# Side-chain swaps in a minibinder against ribosomal protein uL6

A lone tyrosine on a strand stands out in the largely helical site considered here, on large ribosomal subunit protein uL6 from Symbiobacterium thermophilum. All structures and binding effects described below were computed, and none was measured.

Target sequence: MSRIGKAPIEIPAGVEVTVEGNLVRVKGPKGELSREIHPAMSITIENGALRVSRPSDEREHKALHGLTRTLIANMVEGVTKGYSKTLELVGTGYRAAKTGNQLTLSVGYSHPVVFNPPPGIEFQVPAPNQVIVAGIDKQLVGQVAADIRATRPPEPYLGKGIKYAGEHIRRKVGKAGK

Starting binder, a helical minibinder of 63 residues: DEEDEEELERLIEELERLAQQFFENEEQGGEISDGESDRQSRELFRLYQQFMELIRRRARRQQ

Structure prediction before any mutation:
Amino acid sequence: MSRIGKAPIEIPAGVEVTVEGNLVRVKGPKGELSREIHPAMSITIENGALRVSRPSDEREHKALHGLTRTLIANMVEGVTKGYSKTLELVGTGYRAAKTGNQLTLSVGYSHPVVFNPPPGIEFQVPAPNQVIVAGIDKQLVGQVAADIRATRPPEPYLGKGIKYAGEHIRRKVGKAGK
Amino acid sequence: DEEDEEELERLIEELERLAQQFFENEEQGGEISDGESDRQSRELFRLYQQFMELIRRRARRQQ
């Protein structure tokens, strides 16, 4: 472990990273994110690159080192490119609709399932069988997408449910009877 | 106190395991299976939040 933690993070033009104590702030074209990091981790910024350092080779510090580097790298990408996850609804009569900012899912339950976007998240419904979750915070985008998918995960027999775009769902019966 | 230390040790082991899995997946496949990637990201974030909350709680008790 920790090869990831040692890699420097390139800070693109237009991105500003500031560190105050254990609070890291990353500001870029799409917005600003901040996150508390473990106080044992050290941050240095030099020549447009950010590096995370750990105080020892103990297991705790190695795990935190890699995690901290990953979290900061995700913030940099989020404020520059942004993140999105596309979900697909598979199944007859399964569909999504957007009313204002609210997402409504019809996925075989006796009632529709409703999601309100948390701050920093936008839902898009480009087709009745597609939902896009977009935002600058990778962890939040991923969590919201996961919560939507968890409403009706793909079942293994017909593949019905909510899946990530491009997700391959293995079926128990193989080719026959799909 | 003692429960907090045991919980911290458990969380460190979980973080270490997930970090190793993330590293291995990044090296070999780029993108892992759709379901596994989603679960790993959610669990990693939840464990990090729990870990930071425990650290804050320990700091408050030592003041």

Each candidate was made from the best design so far and compared with it.

## 1. E16K

The first swap reversed the charge of E16 in binder helix 1. The starting design could not be placed reliably on the target, so its residues had no known partners. The candidate came out behind in the prediction, also without a dependable pose. A lysine may be unwelcome against this basic target.

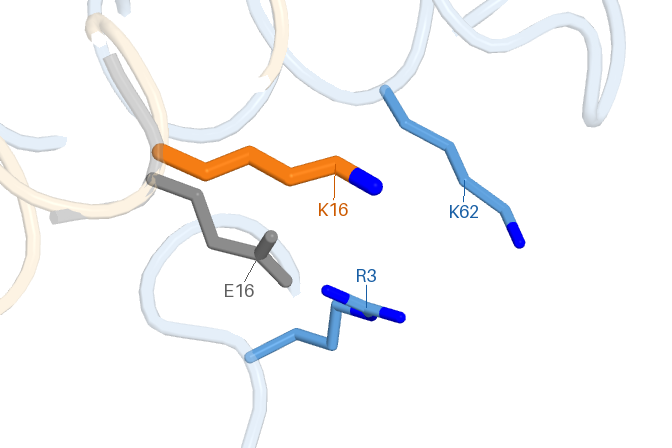
E16K near target R3 and K62, with the old binder laid onto the new pose, the old side chain gray, the new one orange and target residues blue. In every panel, a dashed line is a polar contact in that particular model; the description keeps to bonds found in a majority of the models.

## 2. Y48V

In binder helix 2, Y48, whose contacts were unknown, became valine. The modelled interaction got weaker. The placement stayed uncertain, but valine gives up both ring and hydroxyl and suits a helix poorly, any of which could have mattered.

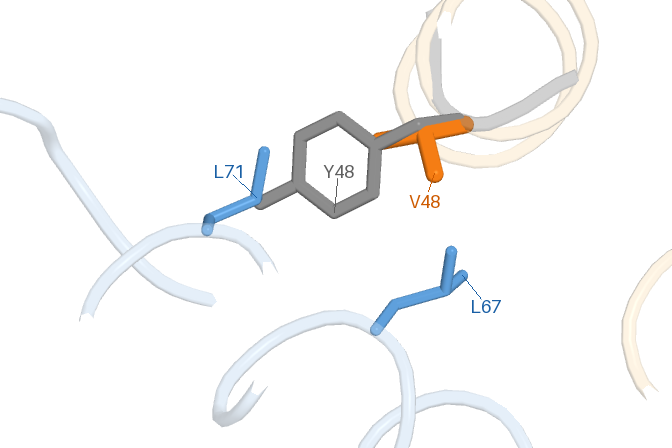
Y48V near target L67 and L71, with the old binder overlaid on the new pose.

## 3. D34E

Binder D34, in helix 2 and without assigned partners, was lengthened to glutamate. The prediction was essentially unchanged, and the swap was not kept. It preserved the negative charge and left the pose unresolved.

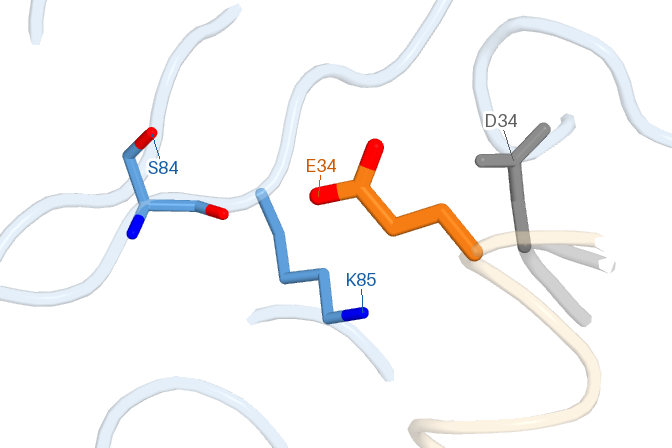
D34E beside target S84 and K85, with the old binder overlaid on the new pose.

## 4. I12V

This swap trimmed a carbon from I12, a residue of binder helix 1 with no established contacts. The calculation disfavored it. No trustworthy pose showed why, although lost nonpolar surface was one possibility.

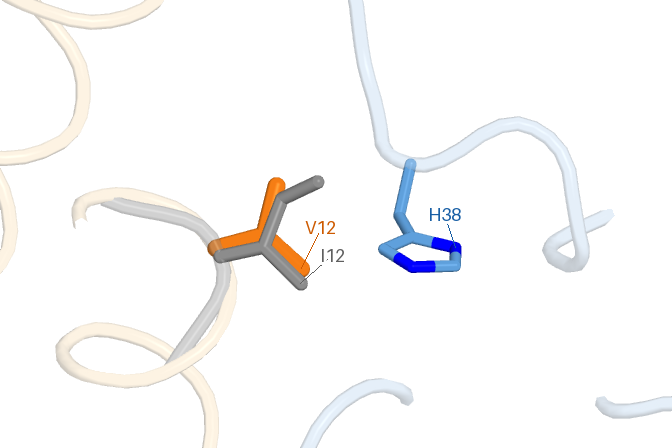
I12V near target H38, with the old binder overlaid on the new pose.

## 5. Y48L

Binder Y48, its partners still undefined, was replaced with leucine. The candidate was predicted to bind more weakly and had no settled position. Since leucine is comfortable in a helix, the losses with both leucine and valine suggested a need for tyrosine's reach, ring or hydroxyl.

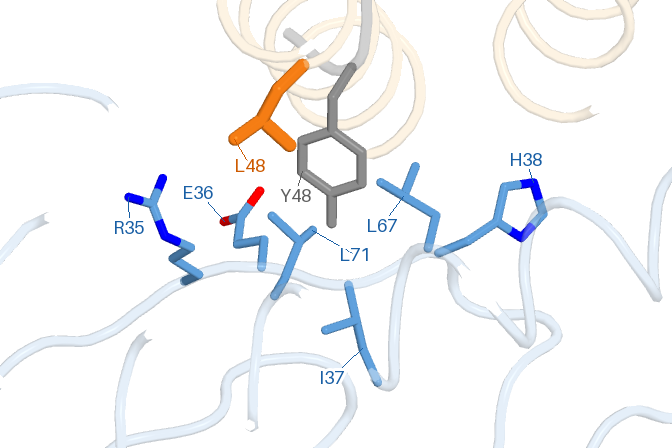
Y48L among target R35, E36, I37, H38, L67 and L71.

## 6. L44K+F45V

Two hydrophobic neighbors in binder helix 2, neither with known contacts, changed together: L44 to lysine and F45 to valine. The pair came out behind in the prediction. Adding a charge and removing a ring may have spoiled a nonpolar face, but the pose was uncertain and neither swap was tested alone.

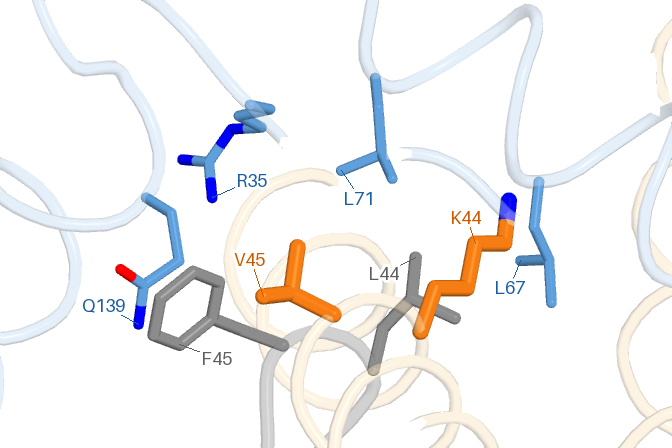
L44K+F45V with target R35, L67, L71 and Q139.

## 7. D34R+F45Q

In the same unplaced helix, binder D34 became arginine and F45 became glutamine. The modelled interaction weakened, with no reliable contacts to explain it. Loss of the F45 ring was shared with the previous candidate, though the charge reversal could also have contributed.

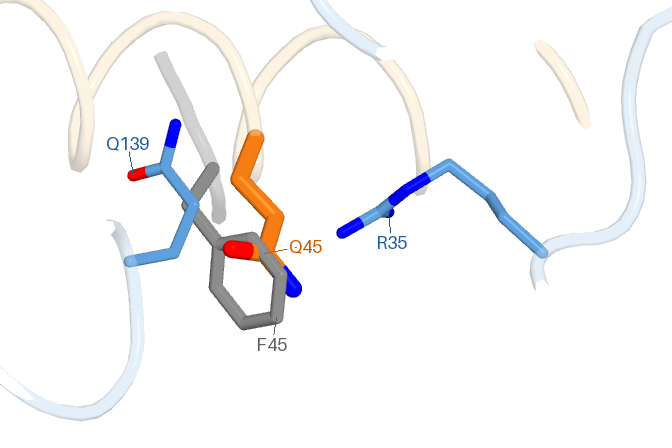
The F45Q swap beside target R35 and Q139.

## 8. E13H+E16R

Two glutamates of binder helix 1, both without identified partners, gave way to histidine and arginine. This candidate was disfavored by the calculation, and its pose was undetermined. As with E16K, trading negative charge for positive may have suited the basic target poorly, although the two swaps could not be separated.

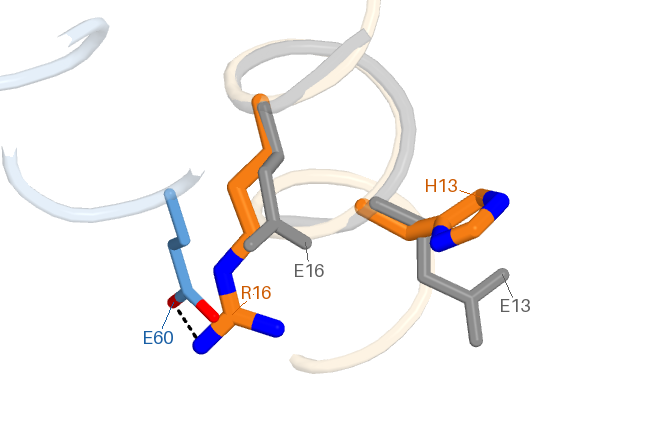
E13H+E16R near target E60, with the old binder overlaid on the new pose.

## 9. Q20T

Q20 in binder helix 1, which had no defined contacts, became the shorter, branched threonine. Predicted binding stayed about level. No clear pose emerged from this exchange of polar residues, and the start remained the best design so far.

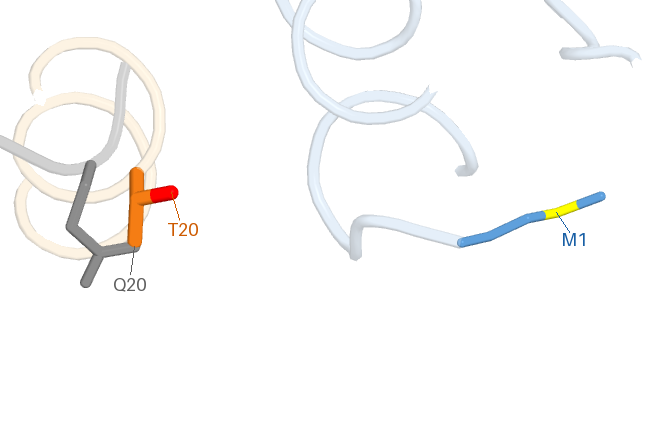
Q20T near target M1.

## 10. D34V

Valine replaced binder D34, whose surroundings on the target were still unknown. The calculation showed no real preference, so the swap was set aside. The acid appeared dispensable, at least in a binder that lacked a settled pose.

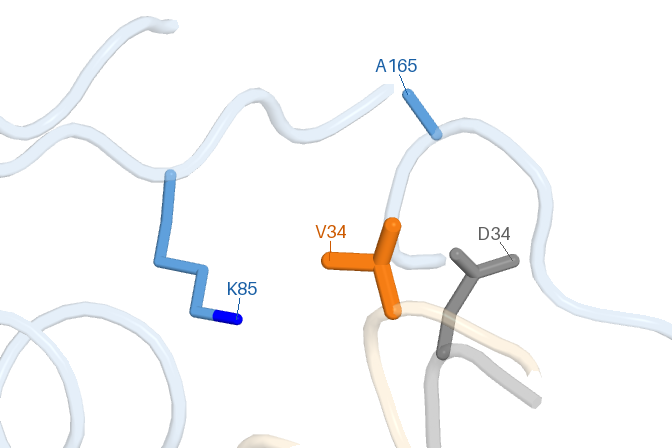
D34V near target K85 and A165, with the old binder overlaid on the new pose.

## 11. D34Y+G35H

Binder D34 and G35, adjacent in helix 2 and without known partners, both received ring-bearing side chains. The candidate came out about even in the prediction and was not carried forward. The added bulk did not produce a reliable placement.

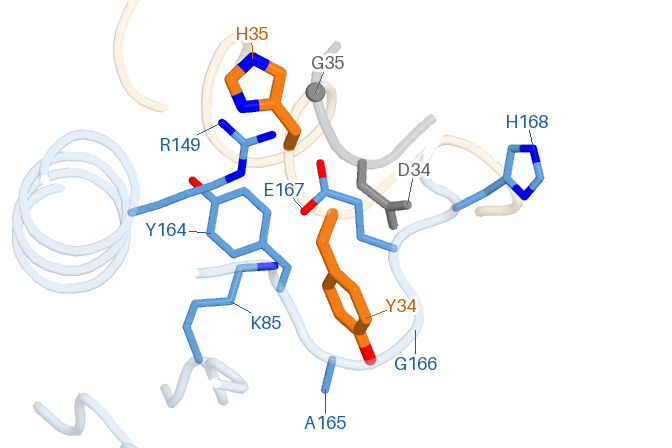
D34Y+G35H with target K85, R149 and the stretch from Y164 to H168.

## 12. L15S

L15 in binder helix 1, likewise without assigned contacts, was reduced to serine. The candidate was predicted to bind far more tightly and became the best design so far.

The binder now adopted a well-defined pose, with S15 resting against L67 on a target helix. Leucine would ordinarily be the better partner for another leucine, so size was a likelier explanation than polarity. The larger side chain may have kept the helices from approaching closely.

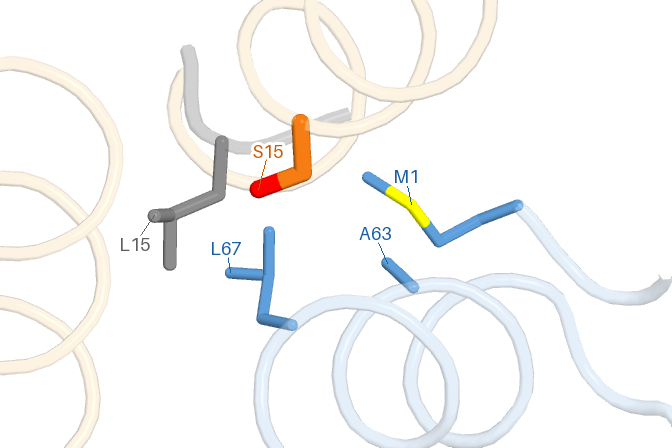
L15S with target M1, A63 and L67.

## 13. R42I

With L15S in place, R42 in binder helix 2, which lay against target Q143, became isoleucine. The modelled interaction got stronger, and the swap was kept.

I42 still touched Q143, while farther along the helix binder I55 gained contact with target P39. A compact nonpolar side chain may have seated the helix better, or spared it repulsion from the site's lysines. The unchanged local contact did not settle the cause.

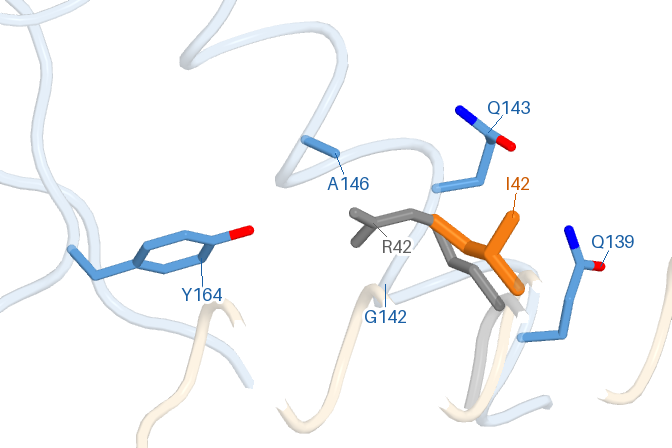
R42I with target Q139, G142, Q143, A146 and Y164.

## 14. F51I

Binder F51, a helix 2 residue packed against target L64, was changed to isoleucine. This candidate came out far behind in the prediction.

I51 only grazed target L64 and L67. Binder Y48 also lost its packing against target I37 and T68 and its hydrogen bond to T68. A new contact from binder I12 to target A63 and a salt bridge from binder R58 to target E60 did not compensate. The ring probably both covered L64 and helped position Y48, one helical turn away.

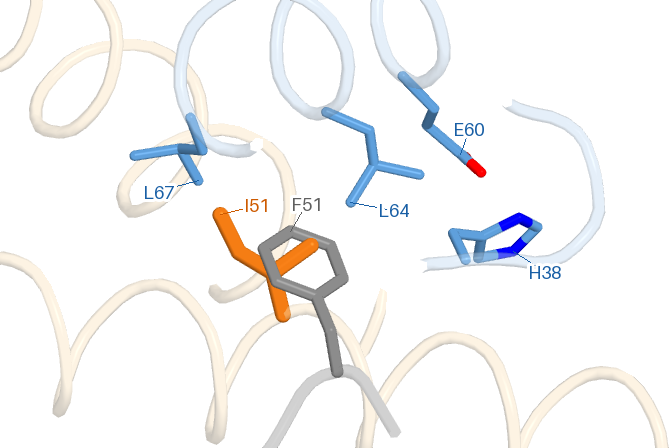
F51I with target H38, E60, L64 and L67.

## 15. E16F+Y48I

Binder E16, which formed a salt bridge with target R59, became phenylalanine, and binder Y48 became isoleucine. The tyrosine had nestled among target I37, H38, L67, T68 and L71, hydrogen bonding to T68 and the H38 backbone. The calculation strongly disfavored the pair.

The binder could no longer be placed with confidence. Isoleucine's side chain cannot make those hydrogen bonds, and the result agreed with the valine and leucine swaps at position 48. The lost salt bridge may have added to the cost.

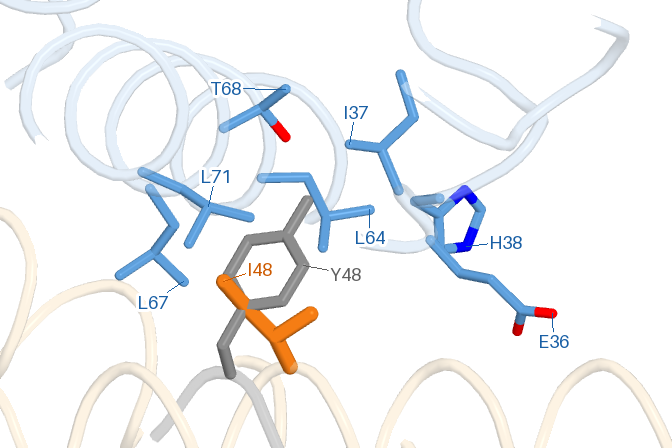
The Y48I swap among target E36, I37, H38, L64, L67, T68 and L71.

## 16. L8F

L8 in binder helix 1, which leaned on target E60, was enlarged to phenylalanine. The modelled interaction became much weaker.

F8 still met E60, but helix 2 lost contacts: binder S41 with target K138, binder M52 with target E36, and binder I55 with target P39. The larger ring may have tilted the whole binder, loosening its hold far from the swap.

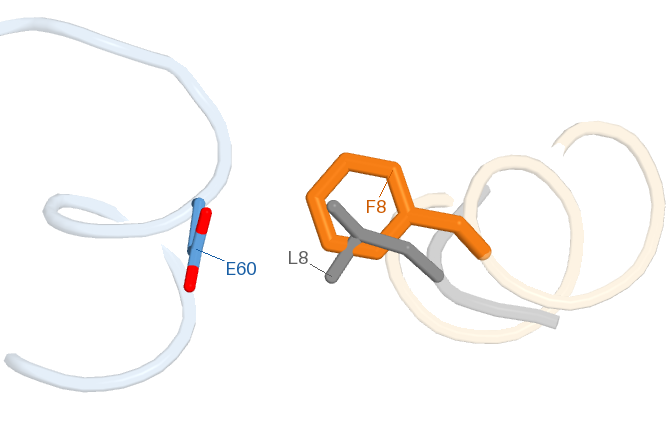
L8F beside target E60.

## 17. A19L+I55H

A19 in binder helix 1, which scarcely reached target L67, became leucine. In helix 2, binder I55, lying against target loop residues H38 and P39, became histidine. The candidate came out ahead in the prediction, and both swaps were carried forward.

L19 packed against target A63, G66 and L67, while H55 kept the same partners as isoleucine. Alanine and glycine leave a shallow hollow on a helix surface, which leucine plausibly filled. That made L19 a reasonable source of the gain, but its share was not isolated from that of H55.

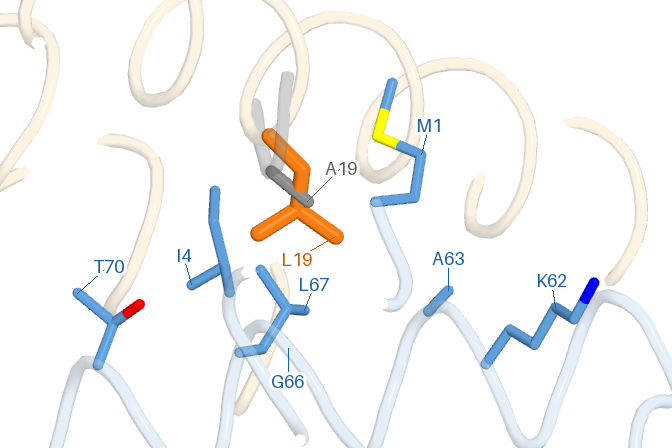
The A19L swap with target I4, K62, A63, G66, L67 and T70.

## 18. E16Q+G35V

Binder E16, salt-bridged to target R59, became glutamine, and binder G35, in marginal contact with target Y164, became valine. Predicted binding was about the same, and neither swap was retained.

V35 packed against target Y164 and E167. However, Q16 merely brushed R59, and a backbone hydrogen bond between binder D34 and target K85 disappeared. The added packing may have offset the lost polar contacts, or each change may have mattered little.

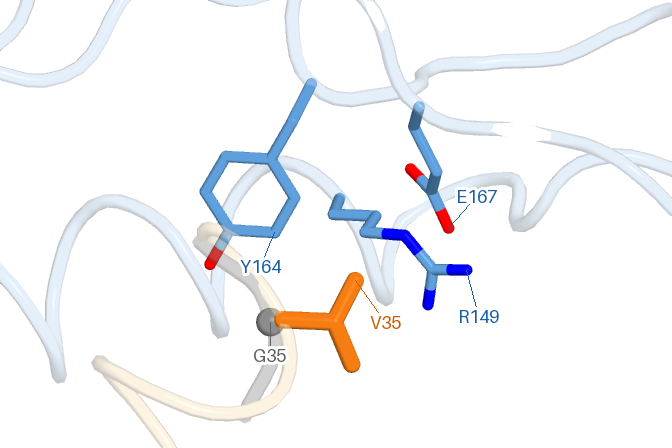
The G35V swap with target R149, Y164 and E167.

## The resulting design and the target's preferences

The best design overall was candidate 17, carrying L15S+A19L+R42I+I55H. It was predicted to bind far more tightly than the start, with a confidently modelled interface.

Final sequence: DEEDEEELERLIEESERLLQQFFENEEQGGEISDGESDRQSIELFRLYQQFMELHRRRARRQQ

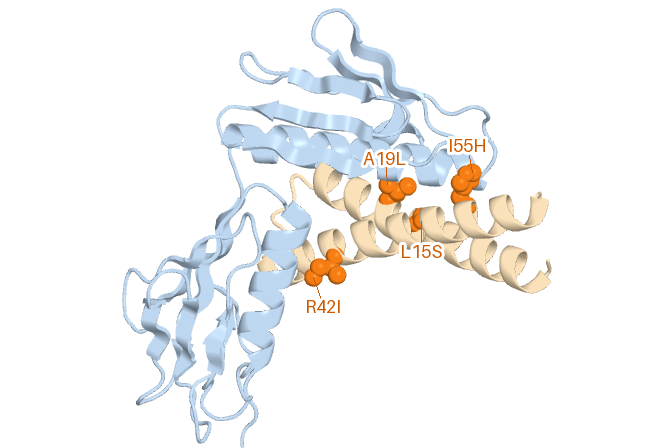
The whole final complex, with the target pale blue, the binder pale orange and side chains that differ from the start shown as orange spheres.

The predictions favored a binder that covered the nonpolar patch around target L64, L67 and L71 with side chains of well-matched size. On binder helix 1, this meant a small residue at position 15, leucine over phenylalanine at 8, and isoleucine over valine at 12. Leucine at 19 was favored together with histidine at 55.

On helix 2, the calculation favored tyrosine at 48, which combined packing with hydrogen bonds, and phenylalanine at 51 beside it. Binder L44, F45 and M52 extended this nonpolar face, and isoleucine was preferred to arginine at 42.

Charged residues bordered the modelled core: binder E9 and E16 paired with target R59, binder D34 and D38 with target K85, and binder R56 with target E36. D38 also hydrogen bonded to target Y164. None of these pairings was shown to be essential, and position 34 tolerated several swaps in the starting design.

The predictions argued against a positive charge at binder position 16, extra bulk at 8 or 15, and aliphatic replacements at 48 or 51. On the weaker evidence of paired swaps, they also favored keeping the aromatic ring at 45.